Client: The target is an Asn/Gln amidotransferase domain-containing protein from Zingiberales, possibly just one domain of it: MKLIVDPAAIEALVDKVLAANPKQLEQYRAGKTRLQGFFAGQVMKESKGKANPLVLNKILGVKLKGES

The starting nanobody is: QVQLVESGGGLVQAGGSLRLSCAASGRTSSLADMGWFRQAQGKEREFVATIILKFGYTYYTNSVKGRFTISRDDATNTVYLQMNSLKPEDTAIYYCAAAKYFFPFNYYREEDVDYWGQGTQVTVSS

Here is the predicted structure of the unmutated complex.
């Protein structure tokens, strides 16, 4: 299985997942920070397991912190 | 509910190897991750290793990289920790952990663990 390691490709998947899950994003911003794992799971599903998990979680951390 | 049962702990000389097992039973289809934490006497419980059950990705704390290998057997819902080149500082109670969400790699917190095993003692003598 070949990983997607391109940060731009993974960022696009993250943006799609965050946009598709606005209630969970609201809950994350309200303090349910464990929901980062929910978003990571959705990105892994969308990429059929090919998204690099370390790159994915780095990008999620930045996106989730920076959107206040 | 999920039950986790560890085995494989014991006493070993420095430089030796042990293989820990964690058998999961119950509603295991709800699990996203399984992994291992450890707690040395007088210290906080710390993350050791995790595996994403569906996709097989692994992550390790820095002090065990290259020495420990986590793996799984999906048919039996069993996760293994192969511990090689053991050092006295690896002495701890090792706990199996399981979670419903993917662990946020690099920053796994025990608050994110949904199920714990009872622990198995690993003692490494010099």
């Amino acid at each position: 299985m070949k990983l997607i390691v391109d940060p731009a490709a993974i960022e696009a998947l993250v943006d799609k997942v965050l946009a598709a899950n606005p209630k969970q994003l609201e809950q994350y911003r309200a303090g349910k920070t464990r929901l980062q794992g929910f978003f990571a799971g959705q990105v892994m599903k969308e990429s059929k397991g090919k998204a690099n998990p370390l790159v994915l979680n780095k990008i999620l951390g930045v996106k989730l912190k920076g959107e206040s | 509910q999920v039950q986790l049962v560890e085995s494989g702990g014991g006493l070993v000389q420095a430089g030796g190897s042990l293989r820990l097992s964690c058998a999961a039973s119950g509603r295991t289809s709800s699990l996203a991750d399984m992994g291992w934490f450890r707690q040395a006497q007088g210290k906080e419980r710390e993350f050791v290793a995790t595996i994403i059950l569906k996709f097989g990705y692994t992550y390790y704390t820095n002090s065990v990289k290259g020495r420990f290998t986590i793996s799984r057997d999906d048919a039996t819902n069993t996760v293994y920790l192969q511990m090689n080149s053991l050092k006295p500082e690896d002495t701890a109670i090792y706990y199996c952990a399981a979670a419903k969400y993917f662990f946020p790699f690099n920053y796994y917190r025990e608050e994110d663990v949904d199920y714990w095993g009872q622990g198995t003692q690993v003692t490494v003598s010099s």

Consultant: Every structure and binding outcome here comes from prediction, not measurement.

Client: Numbering sequentially along each chain, what does D to Y at binder position 114 do?

Consultant: D114 is in CDR3, with no dependable contacts because the starting design has no reliable pose. Predicted binding is weaker. The variant's placement is also uncertain, so contacts offer no explanation.

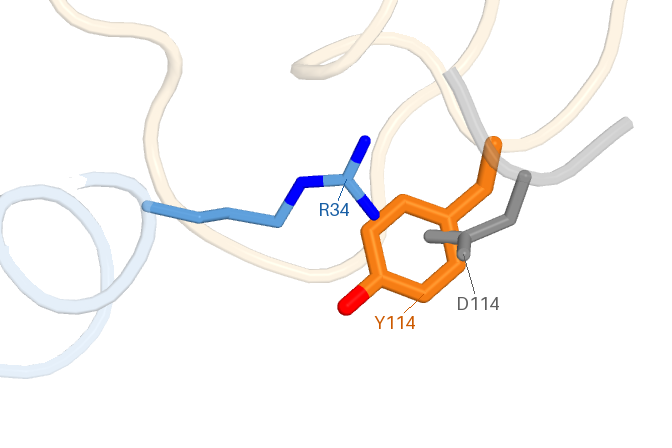
D to Y at position 114 near target R34, with the old side chain gray, the new one orange and target residues blue. Dashes in these pictures mark polar contacts in a single prediction; the description keeps to bonds found in a majority of the models.

Client: What about Y to Q at position 101 with P to Q at position 104?

Consultant: Neither CDR3 residue has a known partner in the parent. The predicted effect is negative. The pose stays unresolved, and neither edit can be blamed alone.

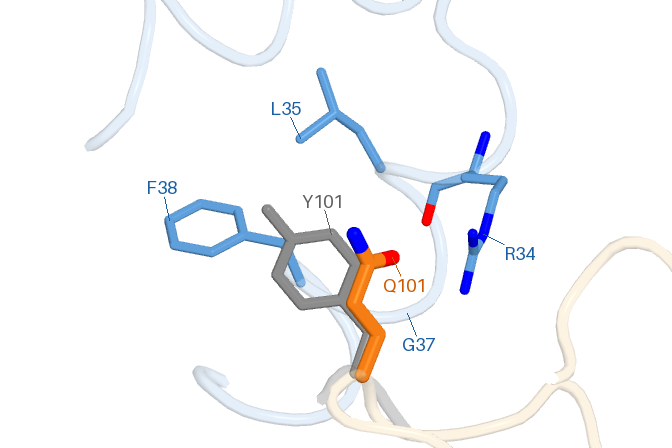
Y to Q at position 101, with target R34, L35, G37 and F38.

Client: And Y to K at position 101 alone?

Consultant: Y101 again has no trustworthy contacts to start from. This variant has weaker predicted binding, and no convincing pose to show why.

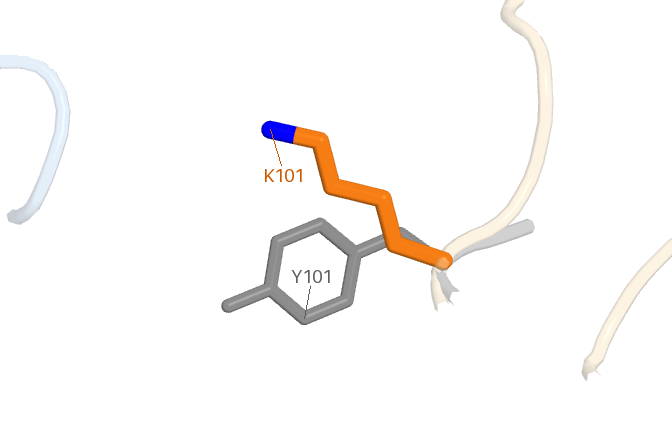
Y to K at position 101, with the old binder overlaid on the new pose and no target residue close enough to draw.

Client: Suppose we combine F to G at position 55 and D to I at position 114?

Consultant: F55 lies in CDR2 and, like D114, cannot yet be placed against the target. The pair has a negative predicted effect. The binder's position remains uncertain, and the starting design stays the parent.

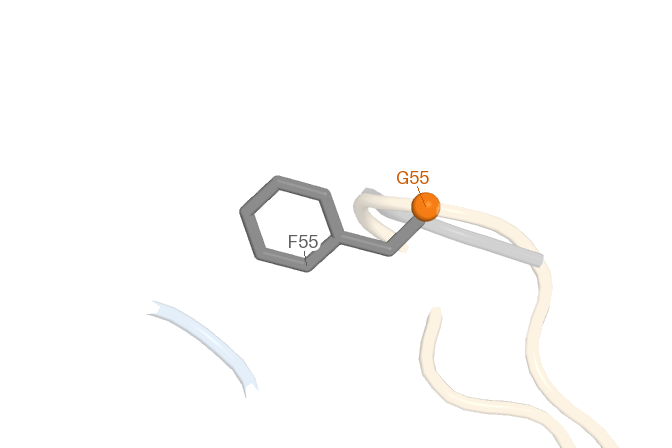
F to G at position 55, with the old binder overlaid on the new pose and no target residue within drawing range.

Client: How does I to M at position 52 fare?

Consultant: I52, in CDR2, has no established contact. Predicted binding is stronger, and this variant becomes the parent. A credible pose emerges, with M52 against target P53. Methionine's flexible, unbranched side chain may fit the proline ring better than isoleucine does.

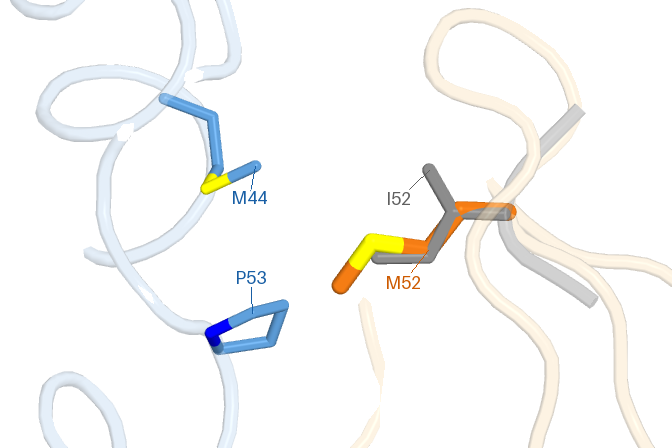
I to M at position 52, with target M44 and P53.

Client: What comes of N to P at position 106 with Y to V at position 108?

Consultant: Neither CDR3 residue holds a consistent contact with the target. The predicted effect is strongly positive, and both edits are kept. P106 grazes target L54, while V108 makes no lasting contact. The backbone of binder F105 gains a hydrogen bond to target N57, and binder Y57 loses its packing on target M44 and its hydrogen bond to the G49 backbone. Proline may stiffen the loop in a useful shape, but the edits' contributions cannot be separated.

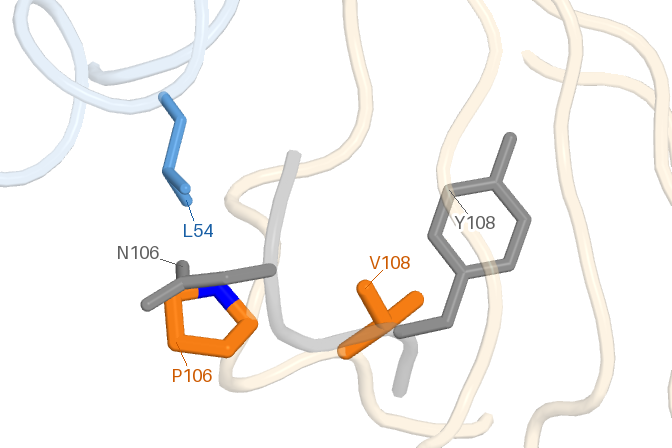
N to P at position 106 and Y to V at position 108, with target L54.

Client: And F to L at position 105?

Consultant: F105 rests against target P53 and L54, and its backbone bonds to N57. Leucine gives stronger predicted binding and joins the parent. It keeps the hydrogen bond but not the packing. Binder P106 now settles on target L54, while binder F102 leaves target A40. Perhaps the smaller side chain lets the loop seat better.

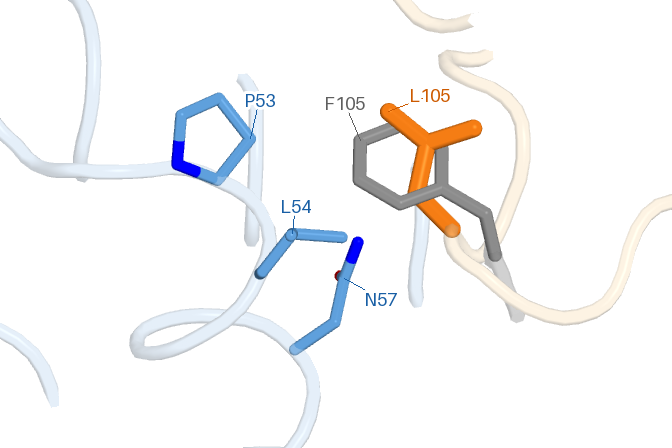
F to L at position 105, with target P53, L54 and N57.

Client: What happens with Y to F at position 101 plus L to D at position 105?

Consultant: Y101 lies against target R34, L35, G37 and F38, and L105 makes the backbone bond to N57. Predicted binding is much weaker. F101 retains the tyrosine's partners, while D105 touches L54 and N57 without that bond. Binder Y57 returns to target M44 and G49, and binder F102 to A40. A charge beside nonpolar L54 could be costly, though the lost hydroxyl may also matter.

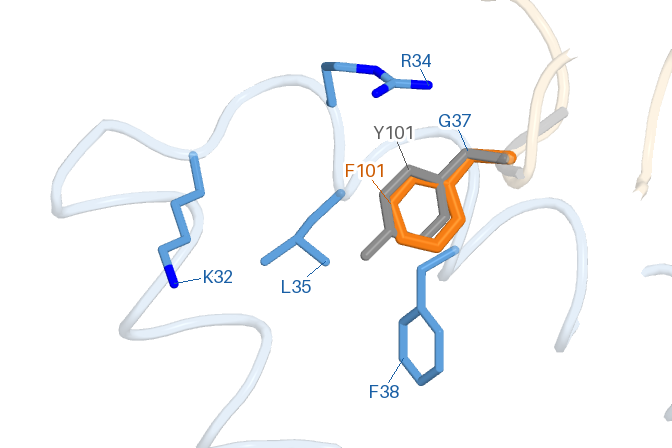
Y to F at position 101, with target K32, R34, L35, G37 and F38.

Client: What about P to W at position 106?

Consultant: P106 sits against target L54. The predicted effect is strongly negative. Tryptophan reaches target L54, N57 and K58, but binder L105 loses its bond to N57, and binder Y57 and F102 regain their earlier contacts. The bulky ring, or the loss of proline's rigidity, probably shifts the loop.

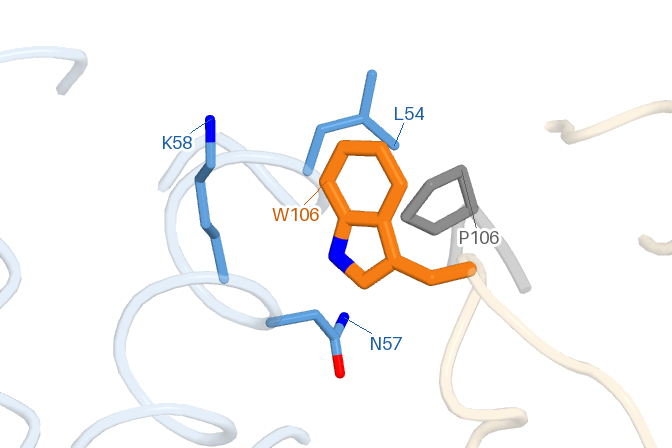
P to W at position 106, with target L54, N57 and K58.

Client: And Y to E at position 101 with L to F at position 105?

Consultant: In the parent, Y101 covers target R34, L35, G37 and F38, while L105 bonds to N57. The variant's predicted binding is far weaker. E101 touches G37 and F38 and hydrogen bonds to the F38 backbone, but lets go of R34 and L35. F105 keeps the N57 bond and packs on P53 and L54, and binder F102 meets A40 again. Losing the broad ring at 101 plausibly hurts, although this pair does not isolate it.

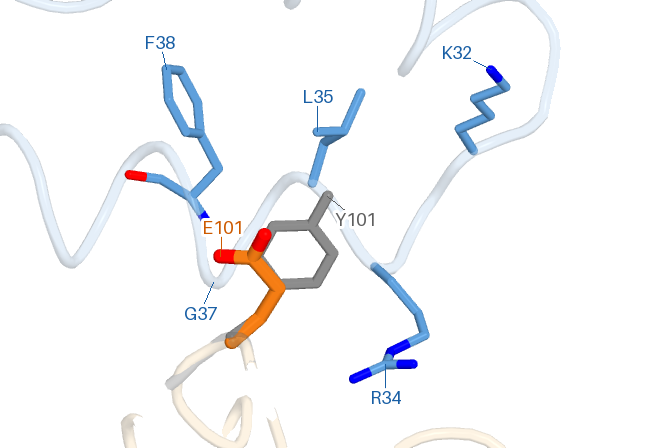
Y to E at position 101, with target K32, R34, L35, G37 and F38.

Client: How does L to Q at position 105 do?

Consultant: L105's only steady contact is its backbone bond to target N57. Glutamine has a negative predicted effect. The bond survives, and binder Y57 goes back to target M44 and G49. A polar side chain may suit the surroundings of target P53 and L54 less well.

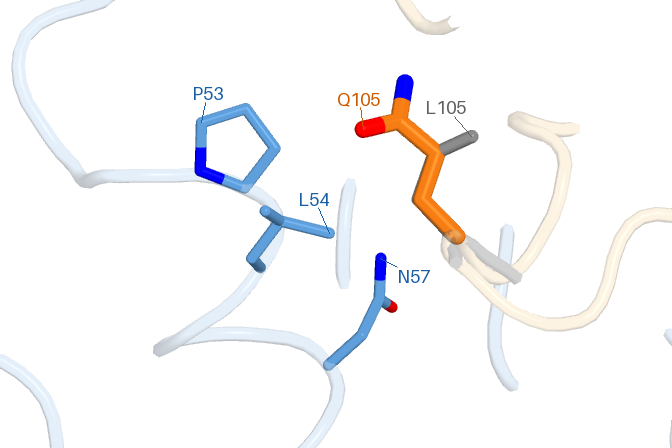
L to Q at position 105, with target P53, L54 and N57.

Client: What of Y to R at position 101 with L to A at position 105?

Consultant: These replace the ring on target R34, L35, G37 and F38 and the residue bonded to N57. Predicted binding is much weaker, and the pose is no longer reliable. Arginine might repel target R34, and alanine might be too small, but either explanation is a guess.

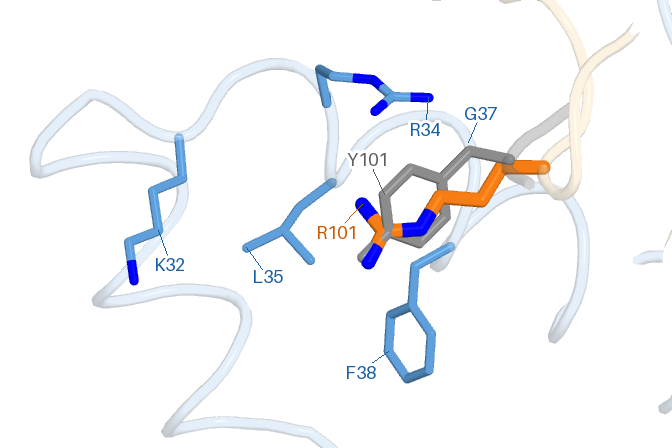
Y to R at position 101, with target K32, R34, L35, G37 and F38.

Client: And F to L at position 55 with Y to F at position 101?

Consultant: F55 leans on target M44 and G49, and Y101 on R34, L35, G37 and F38. Together the edits have a large negative predicted effect. Both new residues keep those partners, and binder F102 adds A40, so the contacts do not explain the drop. The ring at 55, the hydroxyl at 101, or both may matter.

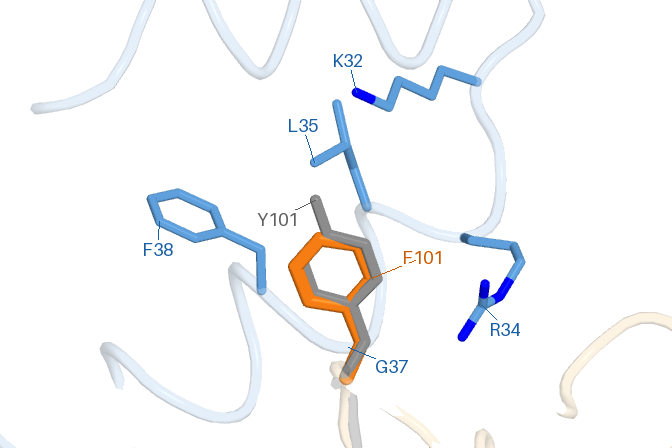
Y to F at position 101, with target K32, R34, L35, G37 and F38.

Client: What does Y to D at position 101 do by itself?

Consultant: Y101 spans the same target patch, from R34 to F38. With aspartate, predicted binding is far weaker. D101 touches only G37, binder L105 loses its N57 bond, and binder F102 picks up target A40 and M44. A short, charged side chain apparently cannot cover this surface or hold the loop in place.

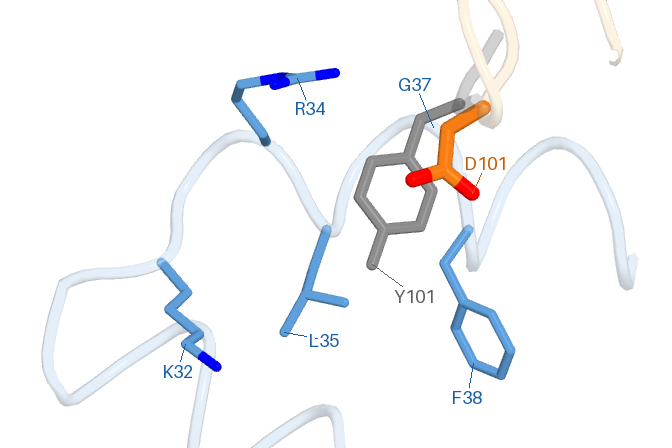
Y to D at position 101, with target K32, R34, L35, G37 and F38.

Client: What about A to S at position 32 with R to S at position 109?

Consultant: Neither binder A32, in CDR1, nor R109, in CDR3, touches the target consistently. The predicted effect is positive, making this the parent. The serines make no steady contact either, so the interface gives no direct reason. Removing a positive charge might help against a lysine-rich target, but neither edit appears alone.

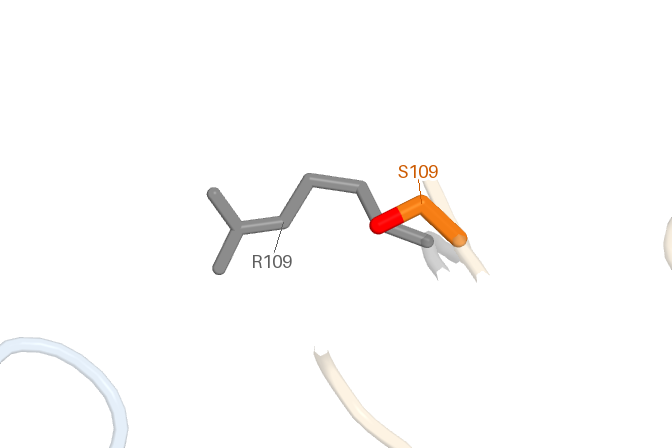
R to S at position 109, with no target residue near enough to draw.

Client: And L to F at position 105 in this parent?

Consultant: L105 still offers its backbone to target N57. Predicted binding is weaker with phenylalanine. F105 keeps that bond and packs on P53 and L54. Binder F103 gains a backbone bond to N57 and binder F102 touches A40, but binder Y59 loses target L54. The larger ring may crowd its neighbors, despite the added contacts.

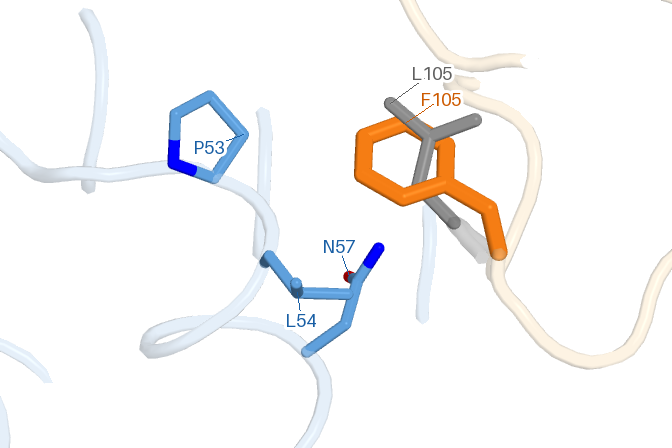
L to F at position 105, with target P53, L54 and N57.

Client: Which design comes out best, and what does this target want?

Consultant: The best carries S32, M52, L105, P106, V108 and S109, with much stronger predicted binding than the start and a confidently modelled interface: QVQLVESGGGLVQAGGSLRLSCAASGRTSSLSDMGWFRQAQGKEREFVATIMLKFGYTYYTNSVKGRFTISRDDATNTVYLQMNSLKPEDTAIYYCAAAKYFFPLPYVSEEDVDYWGQGTQVTVSS

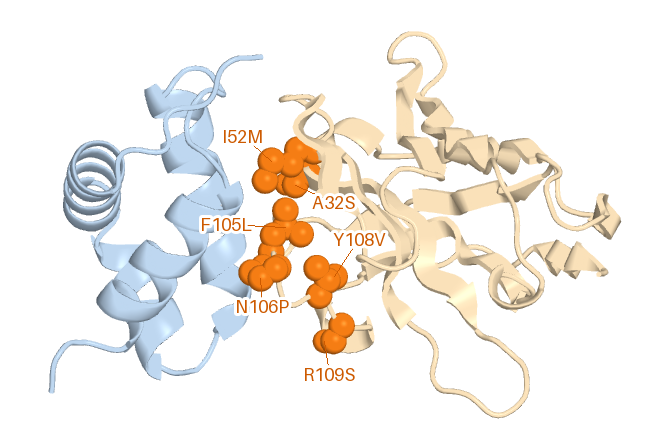
The final complex, with the target pale blue, the binder pale orange and side chains that differ from the start as orange spheres.

Consultant: The predictions favor nonpolar and aromatic cover around target P53 and L54. Binder M52 and Y57 meet P53, with Y57 also reaching L3, while binder Y59 and P106 meet L54. Binder F55 lies on target M44 and G49, and binder F102 on G41.

They also favor tyrosine at 101, across target R34, L35, G37 and F38. Target R34 takes a backbone hydrogen bond from binder D112 and forms a salt bridge with binder D114. At 105, a medium nonpolar side chain does best, followed by proline at 106, with the backbone of 105 bonded to target N57.

The predictions disfavor charge at 101, a polar or aromatic side chain at 105, and tryptophan at 106. Extra contacts alone are a poor guide: binder F102 on target A40, and binder Y57 on target M44 and G49, recur in variants with weaker predicted binding, perhaps as signs of a shifted fit.